The target is the Appr-1-p processing protein: MKAGSGEISIVRGDITELEVDAIVNAANNHLILGAGVAGAIRSKGGPTIQEECDKIGRIEIGEAAITGAGRLPAKYVIHAASMGDEPVSERSLRDSVRNSLLRGEEAGVRSIAFPAIGTGIGGFPIERCAEIMIGLARQHLQQNDSTIQKIIFALFKEADKQVFDRVLAREQ

The starting binder is a nanobody, numbered sequentially along its chain: QLQLVESGGGLVQAGGSMRLSCAASGTIVPYLMGWHRQAPGKQRELVAKIVVGVTDYDDSVKGRFTISRDNTKNTVYLQMNSLKVEDTAVYYCAAIAYRSPAKLYWGQGTQVTVSS

Backbone model:
């Protein structure tokens, strides 16, 4: 799907296997790699990602931090801190997605992949998640000076992918 | 707060080498550090940056300049080899650190003059 000078696509699969410049972790604001996407990142990426997170320490909810990707094929992991000391909200989801895109721009990222942030442990409704995230992705790609040319939504479950597909088609 | 202090500038003959240093001090740790330069009458431009161990260079300095970072000292270095007269500029250290939102910090700059 084209948006401005960029592209939005939705794929079924494991985000940790994507060959992109950055993948986004559905993080907590303490940057502790727990379960879900974060657990897969820890398991497949190895210990250096958590070691880098430990040097950063606690960040505010809504912020995003950037680390290397260890053994993952991506260059970076961007940790979108949508929850932790507080549960995920529309504001924290929006802010952490926006800040994740900013971290990518600062690092010269051309391709970035997002999971469905906040929908697993956080319990945030998947359709509203898709609306917010796709809306912000489209808005970002309308900028003329963006380094990011490709935004991918990687959904582990087929049902979640179908929701993202419907939302993307509806917002054309 | 984050403070950046550059050192190592001066006068050097074309073809020579020079090493710039920038020490970051303060309560927060930057995730991006780099060097920009501003020649007389020109806009400030990126020279090199390092983001979490990944380096990036302007095309005009590739192969001649090397950026590196000592994370134990929060110090970034710019090794400049095969210097040319067009490398003459004020060199500024830059860093970005986590705030809400993230904030860009600048040093005061150090003059590098390359004579023919």
């Amino acid at each position: 799907m084209k948006a401005g000078s960029g592209e939005i696509s939705i794929v079924r699969g494991d985000i940790t296997e994507l060959e992109v410049d950055a993948i986004v972790n559905a993080a907590n604001n303490h940057l502790i790699l727990g379960a879900g996407v974060a657990g897969a990142i820890r398991s497949k990426g190895g210990p250096t990602i958590q070691e880098e997170c430990d040097k950063i320490g606690r960040i505010e909810i809504g912020e995003a931090a950037i680390t290397g990707a260890g053994r993952l094929p991506a260059k970076y992991v961007i940790h979108a801190a949508s929850m932790g000391d507080e549960p995920v909200s529309e504001r924290s989801l929006r802010d952490s997605v926006r800040n994740s895109l900013l971290r990518g721009e600062e690092a010269g990222v051309r391709s970035i992949a997002f999971p469905a942030i906040g929908t697993g442990i956080g319990g945030f409704p998947i359709e509203r998640c898709a609306e917010i995230m796709i809306g912000l992705a489209r808005q970002h790609l309308q900028q003329n000076d963006s380094t990011i040319q490709k935004i991918i939504f990687a959904l582990f479950k087929e049902a979640d992918k179908q929701v993202f597909d419907r939302v993307l088609a509806r917002e054309q | 707060q984050l403070q950046l202090v550059e050192s190592g500038g001066g006068l050097v003959q074309a073809g020579g080498s020079m090493r710039l240093s920038c020490a970051a001090s303060g309560t927060i740790v930057p995730y991006l550090m780099g060097w920009h330069r501003q020649a007389p009458g020109k806009q400030r431009e990126l020279v090199a940056k390092i983001v979490v161990g990944v380096t990036d260079y302007d095309d005009s300095v590739k192969g001649r300049f090397t950026i590196s970072r000592d994370n134990t000292k929060n110090t970034v270095y710019l090794q400049m080899n095969s210097l040319k007269v067009e490398d003459t500029a004020v060199y500024y250290c830059a860093a970005i650190a986590y705030r809400s939102p993230a904030k860009l910090y600048w040093g005061q700059g150090t003059q590098v003059t390359v004579s023919s």

Every structure and outcome here is a model's prediction, not an experimental measurement.

The first variant changes the binder's Leu32 to Tyr, Lys49 to Asn and Ile96 to Lys. Leu32 and Ile96 rest against target Glu106, and Lys49 hydrogen-bonds to its backbone. Predicted target engagement is reduced, so the starting design remains the baseline, the best design so far. No reliable pose emerges. Disturbing several contacts around one glutamate may be the cause, but no single substitution can be blamed.

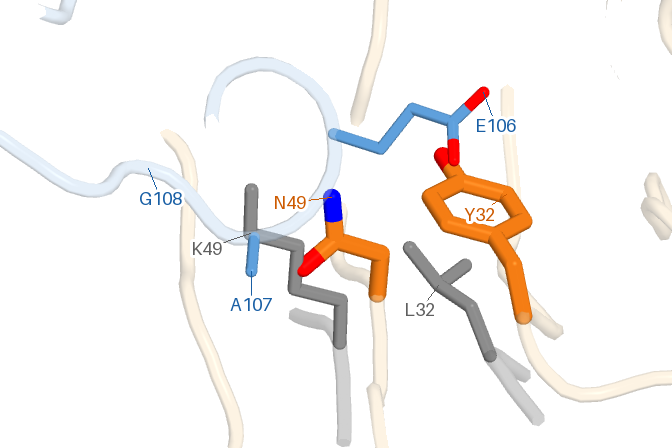
Binder Lys49 to Asn and Leu32 to Tyr, with old side chains gray, new ones orange, and target Glu106, Ala107 and Gly108 blue. Each close-up shows one of several predicted models, with close polar atoms joined by dashes; a bond that most other predictions lack is treated as absent in the text.

Next, binder Ala102 to Gly alters a CDR3 residue that only grazes target Arg103 and Glu106. The expectation is that this strengthens binding, and the variant becomes the baseline. Gly102 grazes the same pair, while binder Ser100 loses its contact with target Glu63. The contacts do not explain the gain, though glycine's flexibility may help the loop settle.

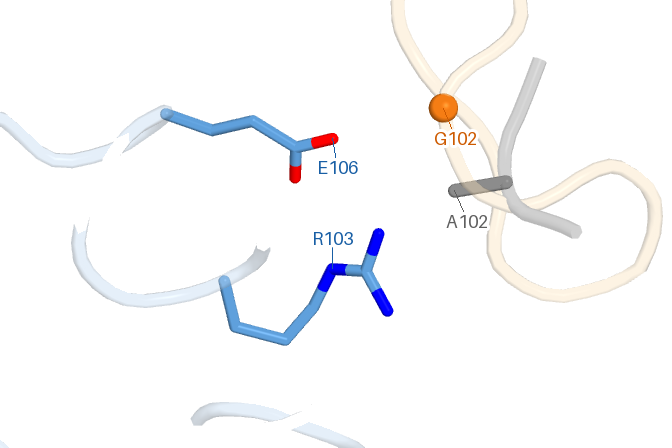
Binder Ala102 to Gly beside target Arg103 and Glu106.

Binder Val29 to Leu, Val54 to Ile and Arg99 to Leu come together. Val29 has no steady partner, Val54 lies against target Tyr76, and Arg99 brushes target Arg58. If you make these substitutions, predicted binding falls sharply, so they are dropped. The model cannot place this variant reliably. Removing the arginine's charge is the biggest chemical change, making it a tentative suspect.

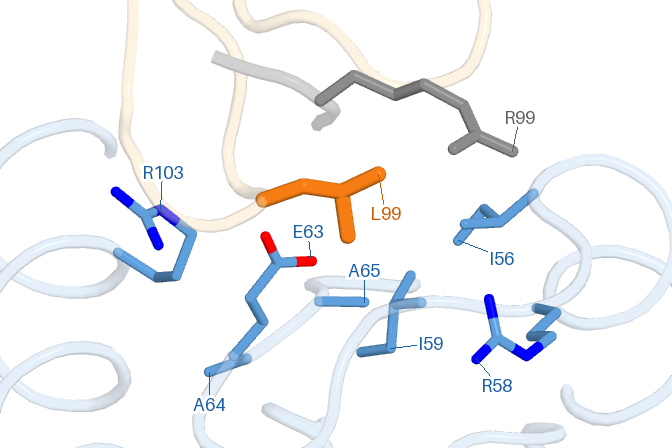
Binder Arg99 to Leu, laid onto the earlier pose, near target Ile56, Arg58 and Glu63.

Another variant combines binder Val52 to Ile, Arg99 to Leu and Pro101 to Gly. Val52 sits against target Ile66 and Thr67, Arg99 skims target Arg58, and Pro101 skims target Glu63 and Arg103. Computed against the baseline, the outcome is strongly negative for binding, and no dependable pose is found. Two large losses now share Arg99 to Leu, suggesting that the arginine matters more than its light contact implies.

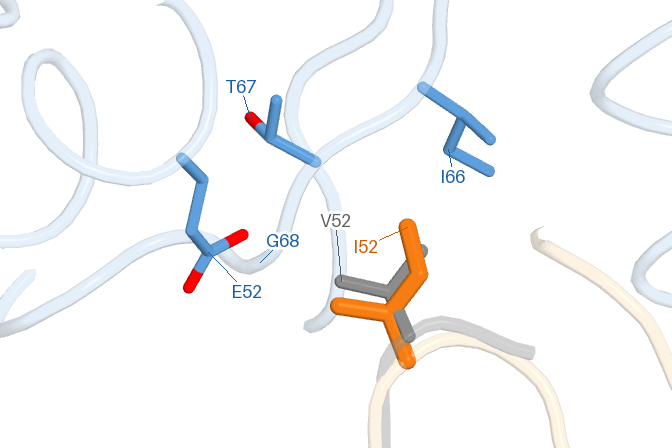
Binder Val52 to Ile near target Glu52, Ile66, Thr67 and Gly68.

Binder Val52 to Ile is then made alone, at the CDR2 position touching target Ile66 and Thr67. As a result, predicted affinity is essentially neither gained nor lost, and the baseline keeps valine. Isoleucine touches the same two residues, although binder Tyr31 stops leaning on target Arg103. There seems to be room for one more carbon here.

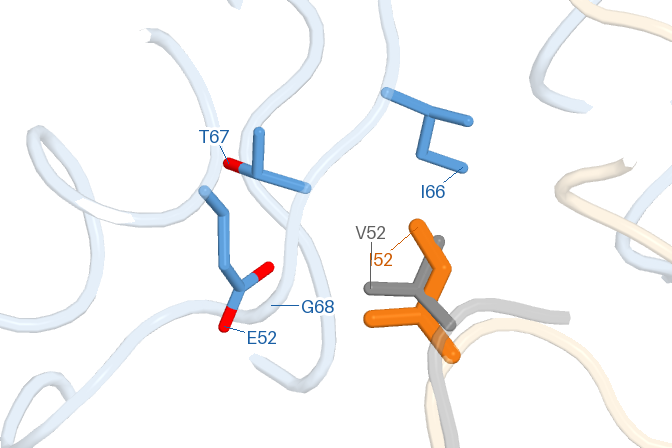
Binder Val52 to Ile beside target Ile66 and Thr67.

The next variant carries binder Val29 to Leu, Leu32 to Tyr and Val54 to Ile. Val29 lacks a steady contact, Leu32 meets target Glu106, and Val54 meets target Tyr76. The modelled effect is improved engagement, and all three enter the baseline. Leu29 still has no regular partner, Tyr32 stays against target Glu106, and Ile54 reaches target Lys75 as well as Tyr76. That broader packing may help, though the credit cannot be divided. Leu29 and Ile54 earlier accompanied Arg99 to Leu, so suspicion of that substitution grows.

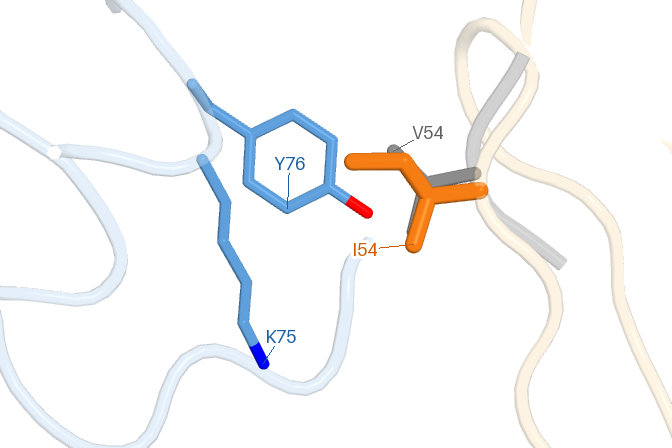
Binder Val54 to Ile beside target Lys75 and Tyr76.

On this baseline, binder Val52 to Ile again replaces a valine resting on target Ile66 and Thr67. The prediction is that binding is about unchanged, so valine stays. Ile52 now lies against target Thr67 and Tyr76, and binder Val51 gains a backbone hydrogen bond to that tyrosine. A new hydrogen bond need not bring a net gain, perhaps because other contacts shift with it.

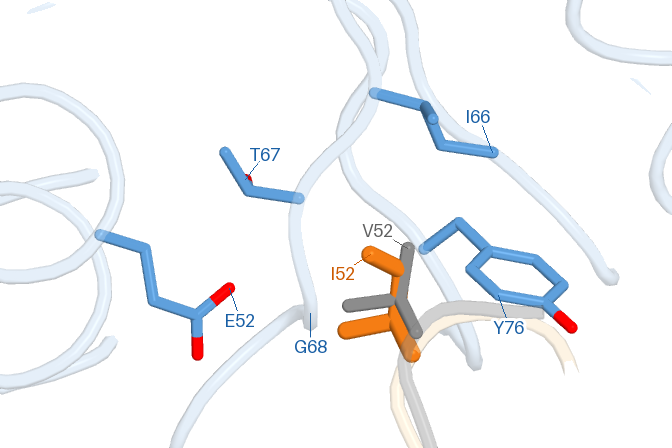
Binder Val52 to Ile among target Ile66, Thr67 and Tyr76.

Now binder Tyr31 to Phe joins Val51 to Tyr and Tyr98 to Leu. Tyr31 contacts target Ile66, Arg103 and Glu106, hydrogen-bonding to the latter two. Val51 nestles against target Tyr76 and Ala107, while Tyr98 touches target Ile56 and bonds to the backbone of target Ile66. Make these changes, and modelled binding drops steeply, with no trustworthy pose. Losing the hydroxyls at 31 and 98, or crowding position 51, could be responsible.

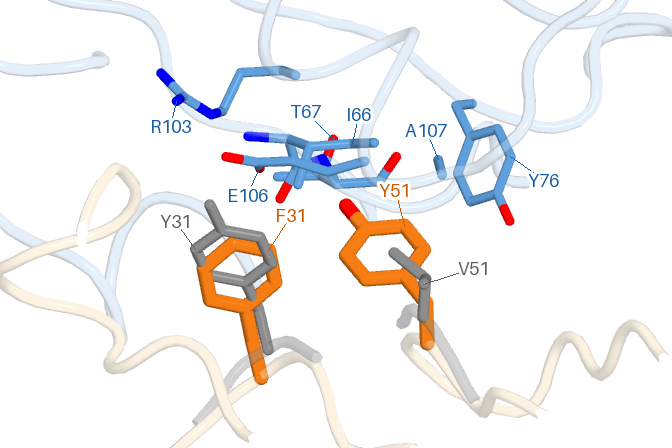
Binder Val51 to Tyr and Tyr31 to Phe, laid onto the earlier pose, near target Tyr76, Arg103 and Glu106.

Binder Lys49 to Pro, Tyr98 to Arg and Gly102 to Asp each replace a hydrogen-bonding residue. Lys49 bonds to the backbone of target Glu106, Tyr98 to that of target Ile66, and Gly102 now uses its own backbone to reach target Glu106. The computed outcome is heavily negative for binding. The new contacts are uncertain, but proline cannot replace lysine's side-chain bond, and aspartate might repel the glutamate.

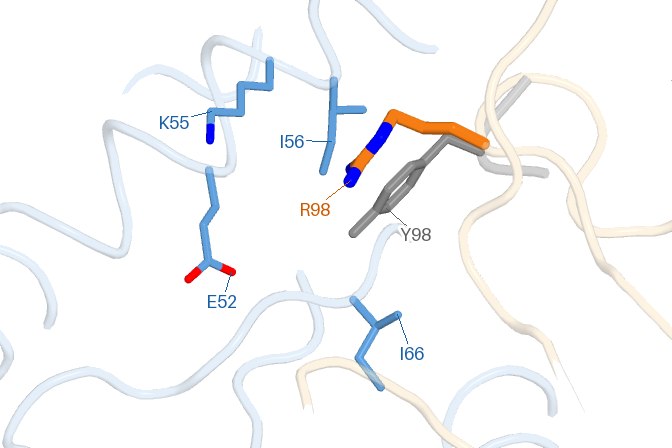
Binder Tyr98 to Arg, laid onto the earlier pose, near target Lys55, Ile56 and Ile66.

Binder Val52 to Asp puts a charge where valine meets target Ile66 and Thr67. As a result, much predicted affinity is lost, and the baseline stands. The binder adopts a different pose, in which Asp52 forms a salt bridge with target Lys55. The original site probably suits a nonpolar side chain, since burying a carboxylate is costly, and the new ion pair apparently does not compensate.

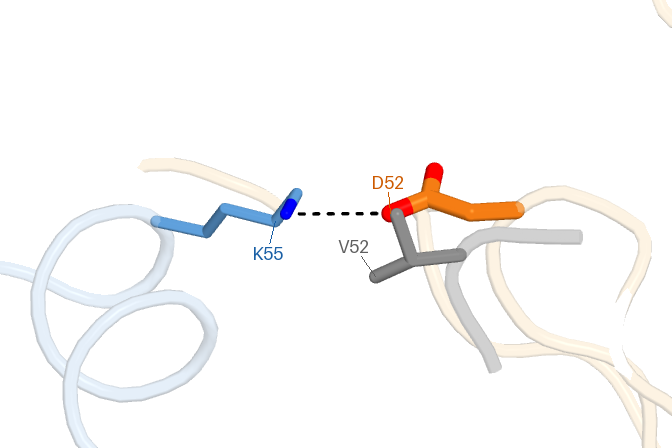
Binder Val52 to Asp beside target Lys55, with the old binder laid onto the new pose.

The following variant makes binder Tyr32 to His, Val52 to Leu and Ile96 to Leu. Tyr32 and Ile96 both touch target Glu106, and Val52 touches target Ile66 and Thr67. Predicted engagement is greatly reduced relative to the baseline. No convincing pose is available to explain why. Shape may matter, since leucine branches farther from the backbone than valine or isoleucine, but the histidine could equally be at fault.

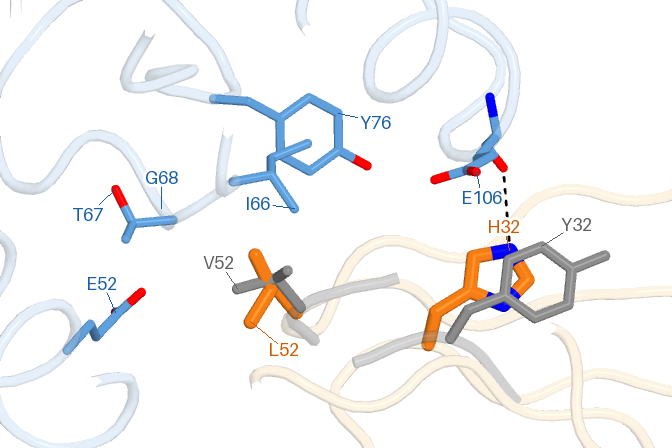
Binder Val52 to Leu and Tyr32 to His near target Ile66, Thr67 and Glu106.

Next come binder Val51 to Leu, Ile54 to Leu and Tyr98 to Arg. Val51 contacts target Tyr76 and Ala107, Ile54 contacts target Lys75 and Tyr76, and Tyr98 spans target Ile56 and Ile66. The expectation is much weaker binding, and the model settles on no clear arrangement. Tyr98 to Arg has now appeared in two large losses, but never alone, so its share is unknown.

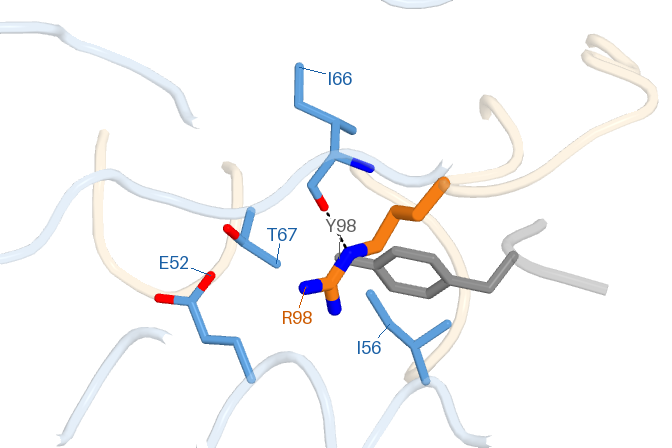
Binder Tyr98 to Arg near target Glu52, Ile56, Ile66 and Thr67.

Binder Val51 to Leu by itself changes the side chain lying against target Tyr76 and Ala107. If you make just this substitution, predicted binding goes far down, and valine is retained. With no secure pose, the reason is an inference: this spot probably fits a compact side chain closely. That would agree with the losses in both combinations that enlarged position 51.

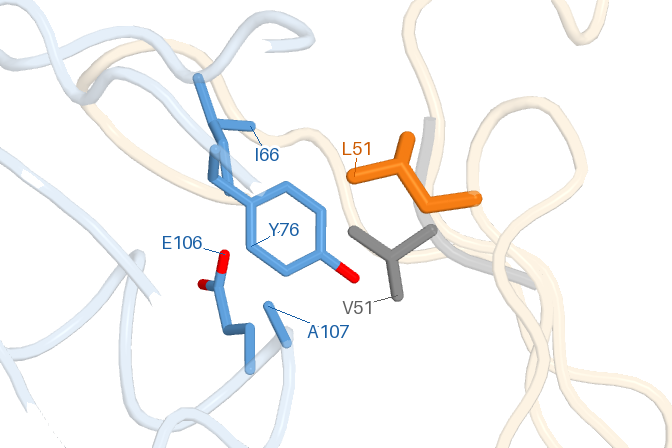
Binder Val51 to Leu, laid onto the earlier pose, near target Tyr76 and Ala107.

Another variant brings binder Ile28 to Leu, Val52 to Ile and Pro101 to Gly. Ile28 has no steady partner, Val52 rests on target Ile66 and Thr67, and Pro101 grazes target Glu63 and Arg103. Computed against the baseline, the outcome is positive for binding, and all three are carried forward.

Ile52 meets target Thr67 and Tyr76, while Leu28 and Gly101 make no lasting contact. Binder Val51 gains a backbone hydrogen bond to target Tyr76, and binder Arg99 bonds to the backbones of target Ile56 and Arg58, although Gly102 loses its bond to target Glu106. Since Val52 to Ile alone was neutral, one plausible reading is that a more flexible CDR3 lets Arg99 reach the target, but no variant isolates this.

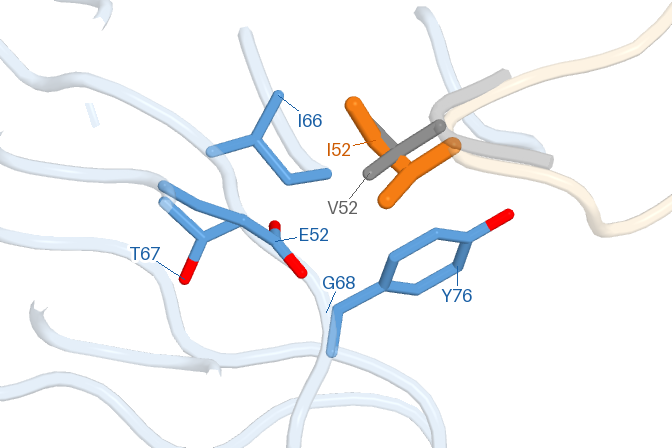
Binder Val52 to Ile with target Ile66, Thr67, Gly68 and Tyr76.

Binder Tyr31 to Asp, Ile52 to Pro and Gly102 to Pro follow. Tyr31 hydrogen-bonds to target Arg103 and Glu106, Gly102 brushes that pair, and Ile52 touches target Thr67 and Tyr76. As a result of these substitutions, a great deal of predicted affinity is lost. The binder's placement is unresolved. The prolines may distort their loops, and aspartate lacks tyrosine's ring and reach.

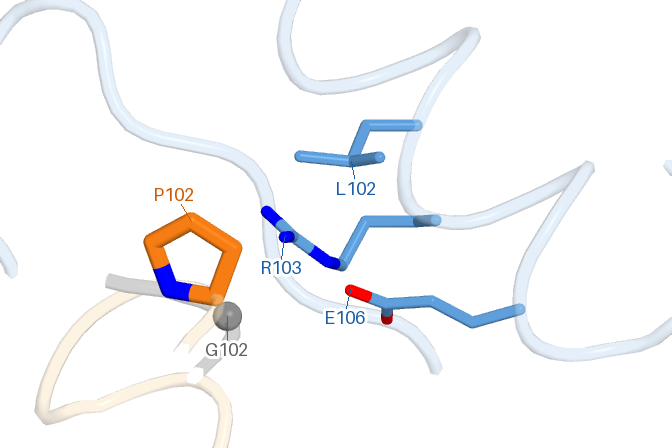
Binder Gly102 to Pro, laid onto the earlier pose, near target Leu102, Arg103 and Glu106.

The next combination is binder Tyr31 to Lys, Ile52 to Met and Tyr98 to Ile. Tyr31 lies against target Ile66 and Glu106, Ile52 against target Thr67 and Tyr76, and Tyr98 against target Ile56 and Ala65. Modelled engagement is far below the baseline's, with no credible pose. Removing both tyrosines plausibly sacrifices their ring packing and hydrogen bonds together.

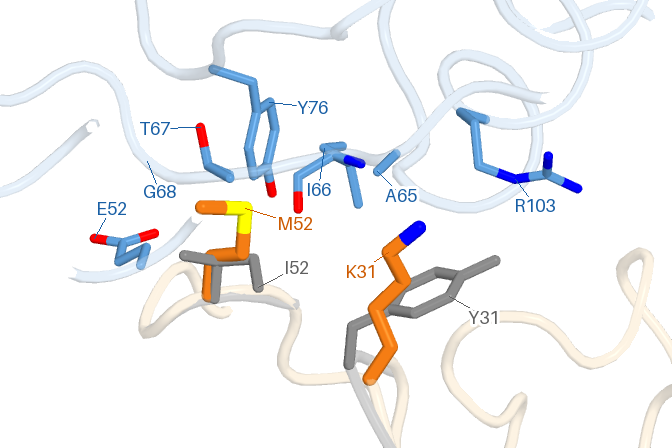
Binder Tyr31 to Lys and Ile52 to Met, laid onto the earlier pose, near target Ile66, Thr67, Tyr76 and Arg103.

Binder Tyr31 to Arg comes with Ile52 to Met and Ile54 to Val. Tyr31 engages target Ile66, Arg103 and Glu106, while the isoleucines together cover target Thr67, Lys75 and Tyr76. The prediction is that binding weakens greatly, and the new contacts cannot be read reliably. This loss and the previous one both remove Tyr31 and introduce Met52, so either change could contribute.

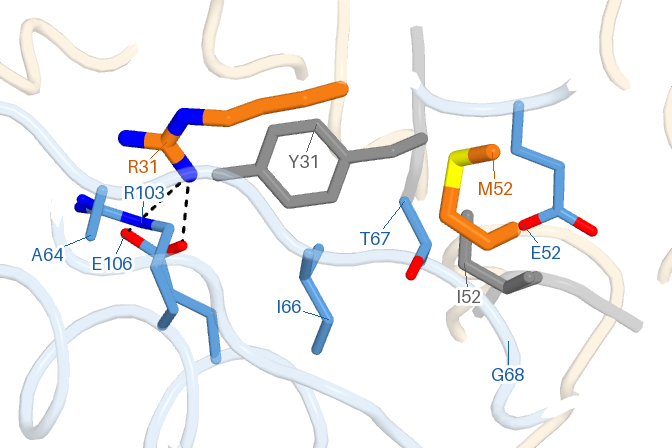
Binder Tyr31 to Arg and Ile52 to Met near target Ile66, Thr67, Arg103 and Glu106.

A further variant makes binder Tyr31 to Phe, Lys49 to Phe and Tyr98 to Ser. Tyr31 hydrogen-bonds to target Arg103 and Glu106, Lys49 to the backbone of target Glu106, and Tyr98 to that of target Ile66. If you make all three, expected binding falls a long way, and the baseline holds. No firm pose results, perhaps because phenylalanine cannot supply those bonds and serine is much shorter than tyrosine.

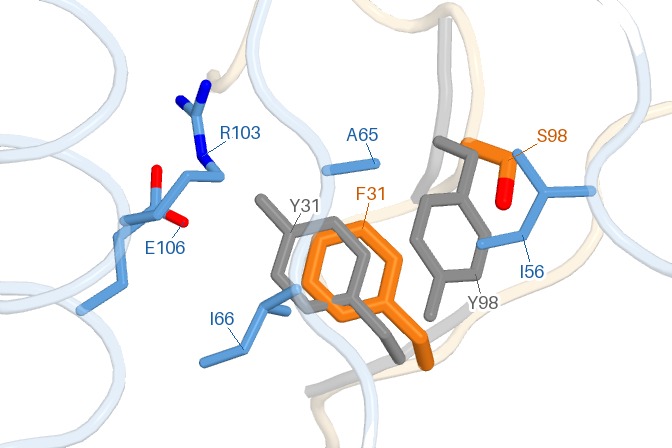
Binder Tyr31 to Phe and Tyr98 to Ser, laid onto the earlier pose, near target Ile56, Ile66, Arg103 and Glu106.

The best design overall is: QLQLVESGGGLVQAGGSMRLSCAASGTLLPYYMGWHRQAPGKQRELVAKIVIGITDYDDSVKGRFTISRDNTKNTVYLQMNSLKVEDTAVYYCAAIAYRSGGKLYWGQGTQVTVSS

It carries Ile28 to Leu, Val29 to Leu, Leu32 to Tyr, Val52 to Ile, Val54 to Ile, Pro101 to Gly and Ala102 to Gly. It is predicted to bind far better than the start, with a confidently modelled interface.

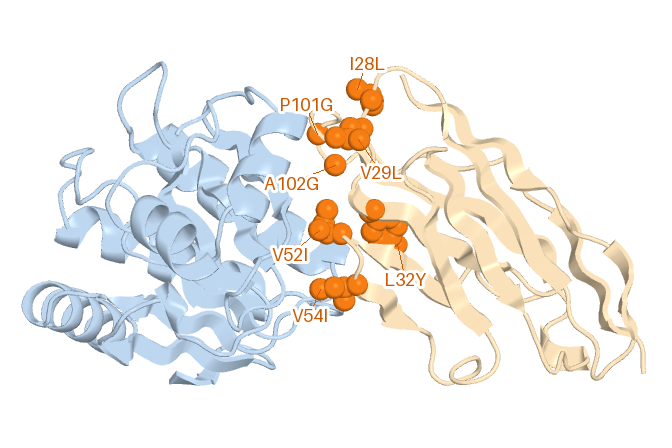
The final complex, with the target pale blue, the binder pale orange and side chains that differ from the start as orange spheres.

Against this target, the predictions favor branched nonpolar side chains in CDR2: valine at 51 against target Tyr76 and Ala107, with isoleucine or valine at 52 and isoleucine at 54 covering target Thr67, Lys75 and Tyr76. Around target Glu106, they favor the binder's Tyr31 and Lys49 for hydrogen bonding, and Tyr32 and Ile96 for packing. In CDR3, they favor Tyr98 and Arg99 reaching the target's backbone, with glycines at 101 and 102.

The predictions argue most directly against leucine at binder position 51 and aspartate at 52, each tested alone. They also disfavor replacing the binder's Tyr31, Lys49, Ile96, Tyr98 or Arg99, or adding prolines at the interface, although that evidence comes only from combined substitutions.